Interviewer: A phenylalanine sits on one helix of this site, among aliphatic and charged side chains. It belongs to our target, a bacterial cytotoxin: MRVARDPQFIREFTALPKTMQERATQKLALFLENPRHPSLRVKKMEGRGNVWEARITRDYRFTFEIIGDLCKLRRIGTHDILKRP

The starting minibinder, our first incumbent, is: SADERRMRSLLELMRDYIEGGASESAILQVVKAMMRLGPERARELVEKYLEESKDEEDKEVARLALKKLKRLAEEMRRRRQ

Computed backbone of the complex, before any changes:
């Protein structure tokens, strides 16, 4: 699986608190190694086409899109991003 | 190979972090993820990326990754003593 990042994803990532940037990176690295790891709690978003969500912490999520062999990272932030993932 | 694809993704992530202004500790977490392949395997793959890259920015990222990997490998050895 190849991984790309939306420019919005990087902007949102760098706006996170530094400690959350560390935690998010640990989860992103785990995602690159094994996107099916149970701690990521990956699930497809209902009614949003090929958009998926993964868990960073109780309050923080990231979203991604699967396009064939490509995984495109879309949003990262609090669970409020799930309103527009 | 799967290892090569994962390392390329990690190096690309590291470049995006640097250009986007991510914290130093976040950049270090990317390098720690490279280390999970094993210190020798990680070094080998980053060196291959450095040699094969035509983009000077990618080469600089690879050089930085090698420097950080070396430091982490030394730290791991100390913890076993």
């Amino acid at each position: 699986m190849r991984v790309a990042r939306d420019p919005q994803f990087i902007r949102e990532f760098t706006a996170l608190p530094k400690t959350m940037q560390e935690r998010a990176t640990q989860k992103l690295a785990l995602f690159l190694e094994n996107p099916r790891h149970p701690s990521l709690r990956v699930k497809k978003m209902e009614g949003r086409g090929n958009v998926w969500e993964a868990r960073i912490t109780r309050d923080y999520r990231f979203t991604f899109e699967i396009i064939g062999d490509l995984c495109k990272l879309r949003r990262i932030g609090t669970h409020d991003i799930l309103k527009r993932p | 190979s799967a290892d090569e694809r994962r390392m390329r993704s990690l190096l690309e992530l590291m470049r995006d972090y640097i250009e986007g202004g991510a914290s130093e500790s976040a950049i270090l977490q990317v390098v720690k993820a490279m280390m999970r392949l094993g210190p020798e395997r990680a070094r080998e793959l980053v060196e291959k990326y450095l040699e094969e890259s035509k983009d000077e920015e990618d080469k600089e990222v690879a050089r930085l990754a090698l420097k950080k990997l070396k430091r982490l490998a030394e730290e791991m050895r100390r913890r076993r003593q």

What kind of evidence do we have?

Designer: Every structure and binding outcome here comes from computational prediction, and none is measured.

Interviewer: Rate L13A/D16N as positive, negative or null for affinity.

Designer: Strongly negative, by prediction. In the incumbent, both helix 1 residues lie against target R5, and D16 also forms a salt bridge with it and touches target I10. The mutant has no reliable placement on the target. Losing both cover and countercharge for that arginine may be why, but the two effects can't be separated.

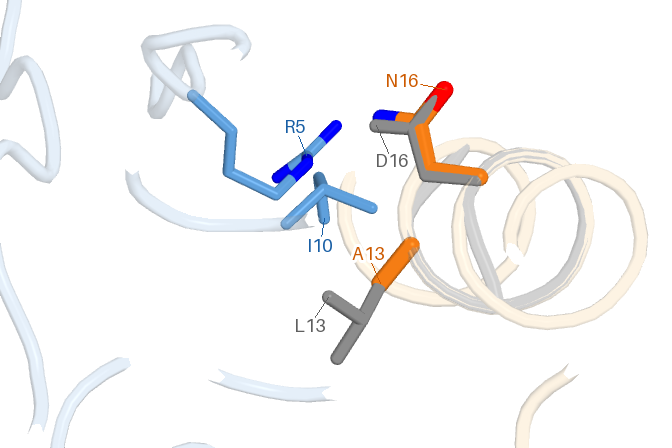
L13A/D16N is laid onto the earlier design's pose, with old side chains gray, new ones orange, and target R5 and I10 blue. These views use one predicted model apiece and draw its polar contacts as dashes; some don't hold up in repeat predictions, and the text doesn't count them.

Interviewer: Sort L13G/R36H: stronger binder, weaker binder or no change?

Designer: A much weaker binder is predicted, again without a trustworthy pose. Glycine removes the side chain resting on target R5 and may loosen helix 1, while histidine is a poor substitute in helix 2's salt bridge to target E33. Either could be responsible.

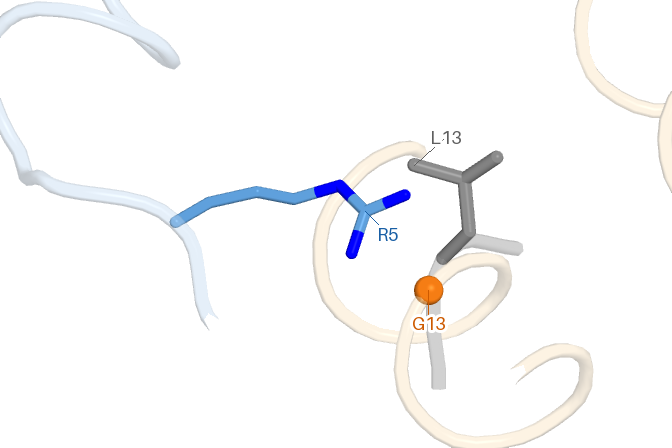
L13G is shown beside target R5.

Interviewer: Does A26I retain less affinity than the incumbent?

Designer: Yes, far less is expected. This helix 2 alanine fits against target F13 and Q21, and with isoleucine no convincing complex emerges. I infer there is too little room for a bigger side chain.

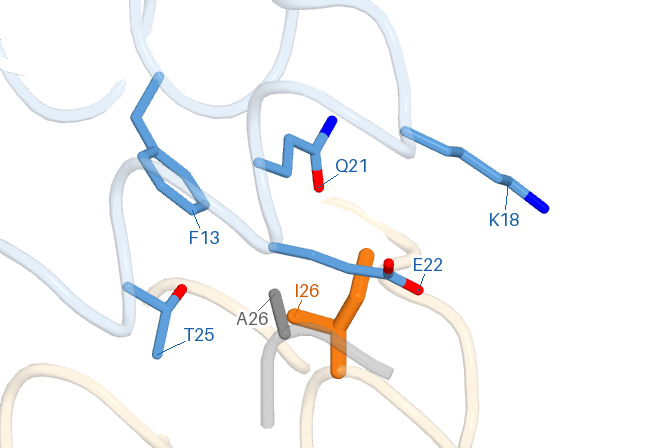
A26I is shown with target F13, K18, Q21, E22 and T25.

Interviewer: Does R6I still hold onto the target as well as before?

Designer: Yes, and far better in the prediction, so it becomes the incumbent. The helix 1 arginine forms a salt bridge with target E33, whereas isoleucine simply leans on that residue. Perhaps confining a long, charged side chain here costs more than the bridge repays.

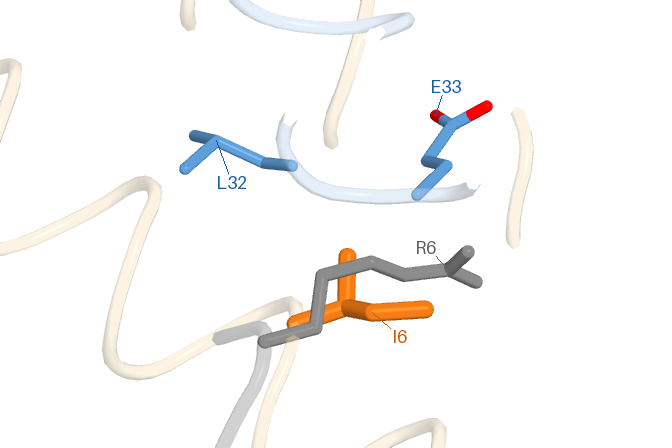
R6I is shown beside target L32 and E33.

Interviewer: With I6 in place, how do you rate A26L?

Designer: Strongly negative for computed affinity. Leucine still meets target F13 and Q21 and reaches E22, but contacts shift elsewhere. Helix 1 picks up target M1, R2 and L32, while binder L13, D16 and Y17 lose their packing against target R5, I10 and F13, respectively. As with isoleucine, bulk seems to unseat the binder.

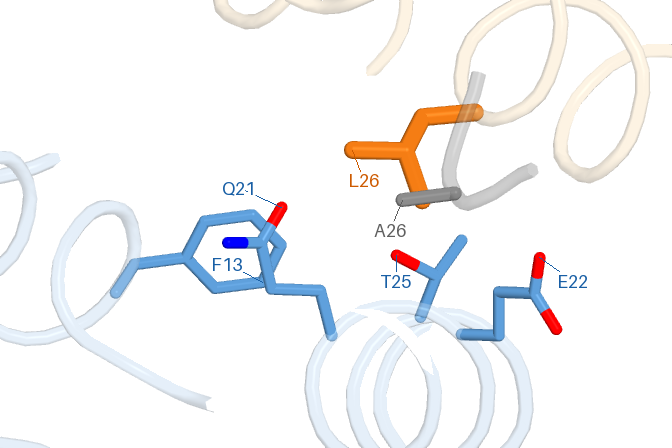
A26L is shown with target F13, Q21, E22 and T25.

Interviewer: Which bin takes Q29F: stronger, weaker or unchanged?

Designer: Weaker, by a wide predicted margin. The helix 2 glutamine lies along target E22, T25 and Q26, hydrogen-bonding to Q26. Phenylalanine covers the same residues without that bond, and probably suits this polar patch poorly. Target R5 also gains a salt bridge from binder E12 but loses binder L13.

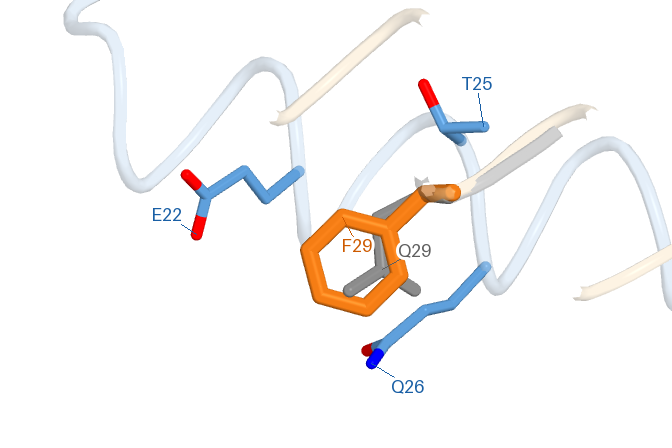
Q29F is shown against target E22, T25 and Q26.

Interviewer: Does S9N retain less affinity than the incumbent?

Designer: No, it is predicted to hold more, and it carries forward. Serine, on helix 1, touches target L32. Asparagine keeps that contact, reaches target V3 and hydrogen-bonds to its backbone, while the binder's own R5 settles against target M1. The longer amide plausibly spans the gap to the target's strand.

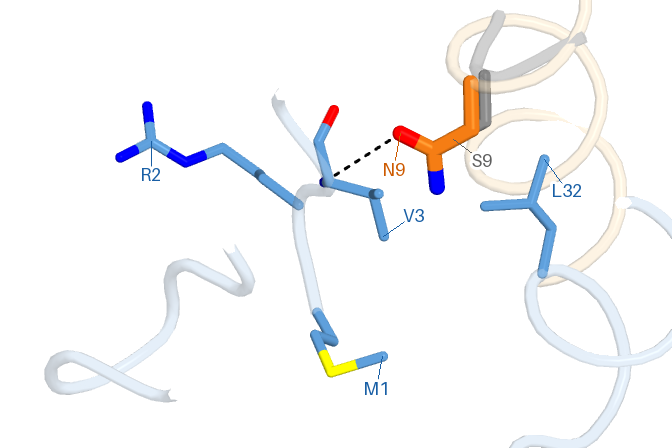
S9N is shown with target M1, R2, V3 and L32.

Interviewer: Does I6N hold on as well as before?

Designer: Yes, about as well in the model, so I6 stays. Asparagine only grazes target L32 and E33, where isoleucine rests against E33. That suggests the earlier gain owes more to removing arginine than to adding hydrophobic contact.

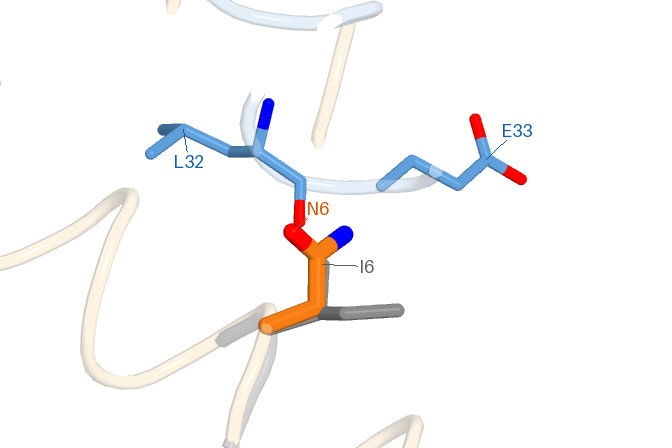
I6N is shown beside target L32 and E33.

Interviewer: Is G21Y positive, negative or null?

Designer: Heavily negative, the prediction says. Both residues merely brush target T14 from the binder's loop, so the ring adds little, and binder N9 loses its bond to the target V3 backbone. The loop may need a backbone shape that glycine adopts easily, though the contacts don't establish that.

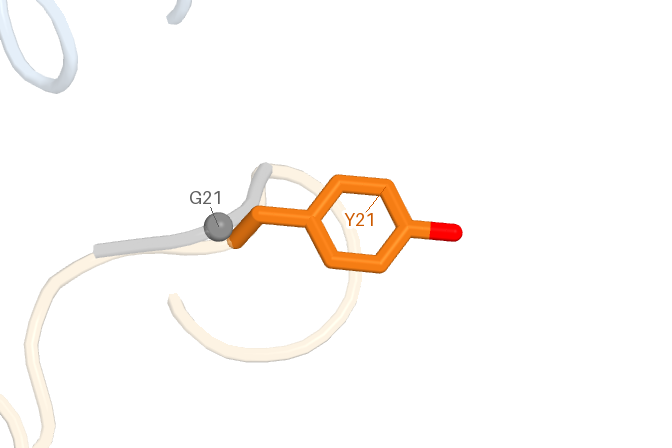
G21Y is shown with no target residue close enough to draw.

Interviewer: Sort L10Y/D16N: stronger, weaker or no change?

Designer: Much weaker, as modelled. On helix 1, tyrosine extends leucine's contact with target L32 to A29 and E33, hydrogen-bonding to E33. Asparagine stays against target R5 and I10 but trades the salt bridge for a hydrogen bond. Binder N9 also loses its backbone bond, and binder Q29 its packing against target Q26. Both designs containing D16N fare badly, which hints that the charge matters, but neither isolates it.

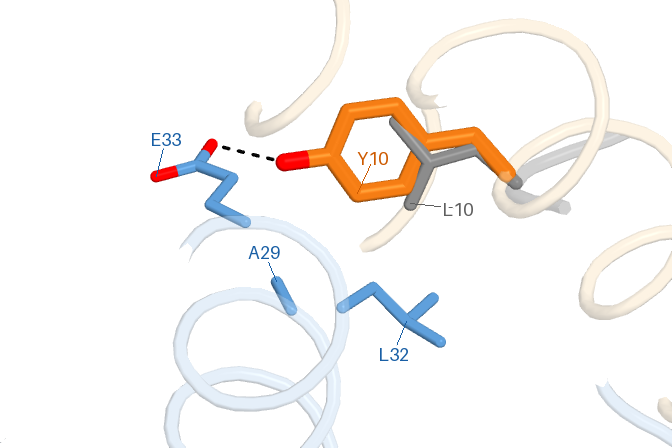
L10Y is shown with target A29, L32 and E33.

Interviewer: Does G20L retain less affinity than the incumbent?

Designer: Yes, much less by prediction. Glycine, at the end of helix 1, hardly meets target I10 and T14, and leucine presses against both. Binder L10 gains target A29, but binder L13 leaves target R5, binder A22 leaves target F13, and N9's backbone bond goes. The added bulk may lever the binder out of position.

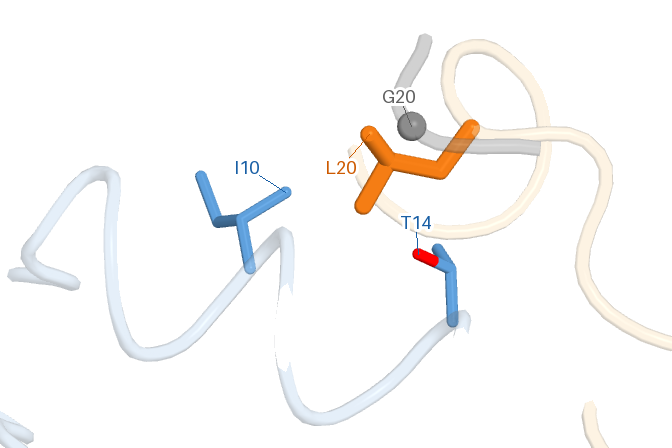
G20L is shown beside target I10 and T14.

Interviewer: Does E12A/R36Y still hold the target as well?

Designer: No, it is expected to hold less well. Binder E12, on helix 1, only skims target V3 and R5, and alanine still skims R5. Tyrosine gives up the salt bridge to target E33 and finds no lasting partner. I suspect the lost bridge, though the mutations come as a pair.

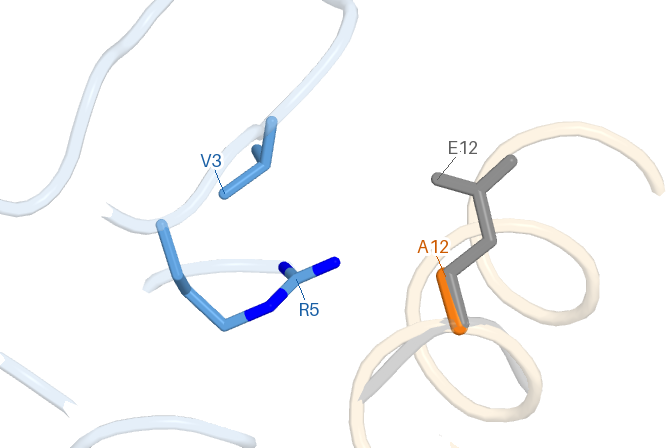
E12A is shown with target V3 and R5.

Interviewer: Rate N9M for affinity.

Designer: Sharply negative in the prediction. Methionine still lies against target V3 and L32, but its side chain cannot donate a hydrogen bond to the backbone. Binder R5 also leaves target M1, and binder L13 leaves target R5. Taken with serine, this suggests the position wants both reach and polarity.

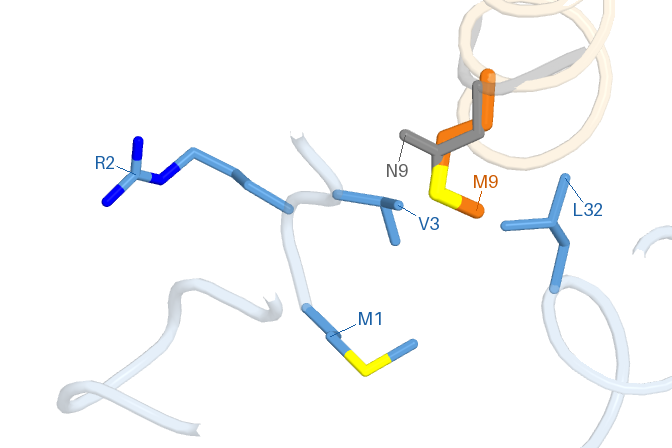
N9M is shown with target M1, R2, V3 and L32.

Interviewer: Where does A22L fall: stronger, weaker or unchanged?

Designer: Far weaker, as computed. Either loop residue contacts target F13. With leucine, though, binder N9 loses target V3 altogether and binder D16 comes off target I10, while binder L10 gains target A29. A larger residue against the phenylalanine probably displaces helix 1.

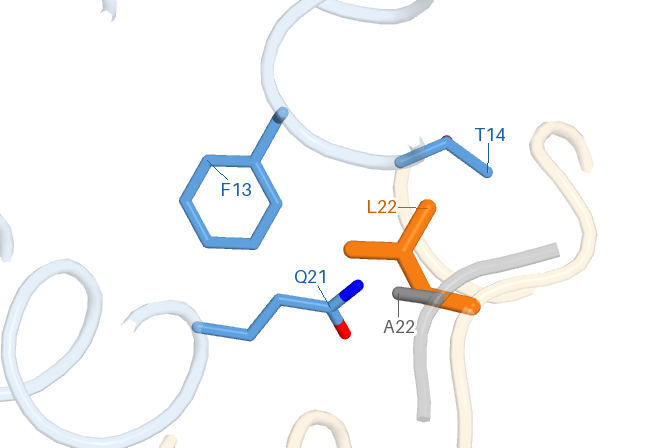
A22L is shown with target F13, T14 and Q21.

Interviewer: Does A33L retain less affinity than the incumbent?

Designer: Yes, far less is predicted. This helix 2 alanine has only glancing contact with target A29 and E33, and the leucine design finds no dependable pose. Crowding is a reasonable guess, since light contact need not mean spare room.

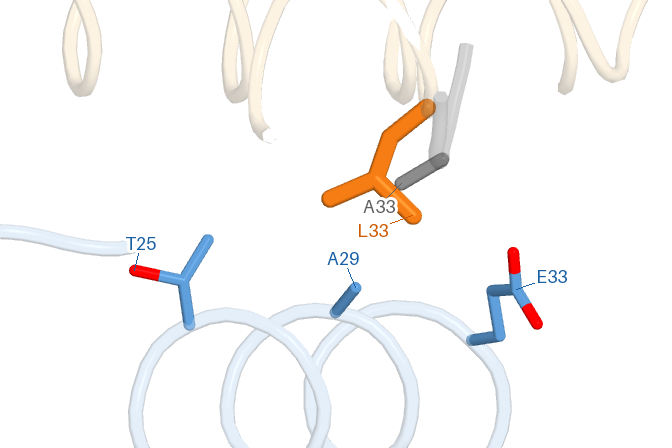
A33L is shown with target T25, A29 and E33.

Interviewer: Does Y17W/S23A hold on as well as before?

Designer: Yes, and better by prediction, so both mutations are kept. On helix 1, tyrosine lies against target F13 and T25. Tryptophan preserves the F13 contact and the hydrogen bond to T25, and spreads onto target R5, F9, I10 and L28. In the loop, alanine keeps serine's contact with target K18 and its backbone bond to Q21, losing the side-chain bond. Elsewhere, binder L10 gains target A29, binder R5 leaves target M1, and N9's bond to target V3 goes. The larger ring filling a mostly hydrophobic pocket is the likeliest explanation, but no design separates it from S23A.

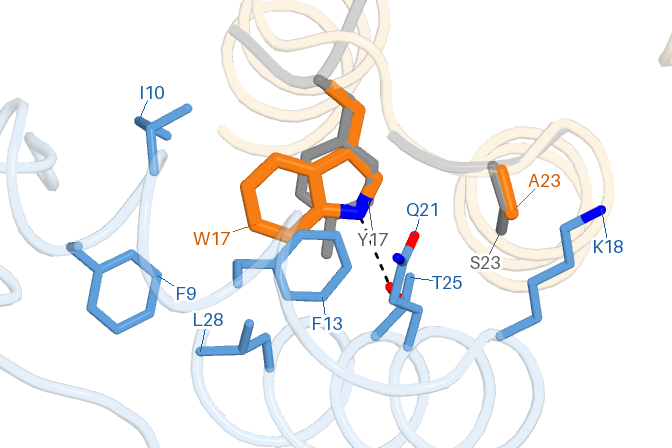
Y17W/S23A is shown with target F9, I10, F13, K18, Q21, T25 and L28.

Interviewer: Which design comes out best overall?

Designer: The one carrying R6I/S9N/Y17W/S23A. It is predicted to bind far better than the start, with a confidently modelled interface in which binder N9 now bonds to the backbone of target M1. Its sequence is: SADERIMRNLLELMRDWIEGGAAESAILQVVKAMMRLGPERARELVEKYLEESKDEEDKEVARLALKKLKRLAEEMRRRRQ

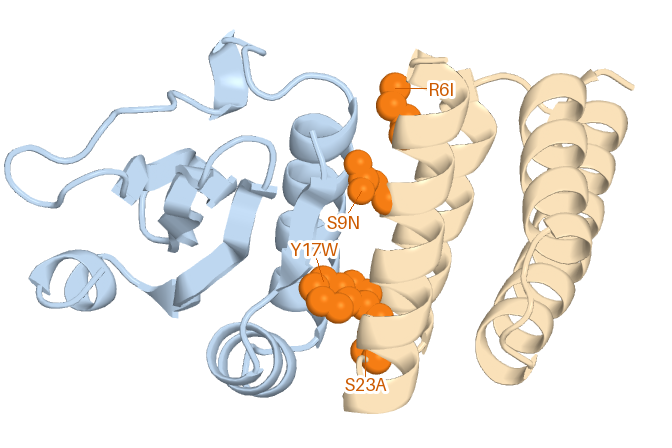
The whole final complex is shown with the target pale blue, the binder pale orange, and side chains that differ from the start as orange spheres.

Interviewer: So what does this target want from a binder?

Designer: On helix 1, the predictions favor asparagine at 9 to reach the target's backbone, leucine at 10 against target L32, and leucine at 13 with aspartate at 16 around target R5. They favor tryptophan at 17 beside target F13, together with alanine at 23 in the loop. On helix 2, they favor glutamine at 29 for target Q26 and arginine at 36 for target E33. Of these, only positions 9 and 29 are judged by single mutations.

They disfavor arginine at binder position 6, despite its salt bridge, and hydrophobic replacements for the amides at 9 and 29. Most consistently, they favor keeping binder G20, G21, A22, A26 and A33 small, since every larger side chain tried there is predicted to bind far worse.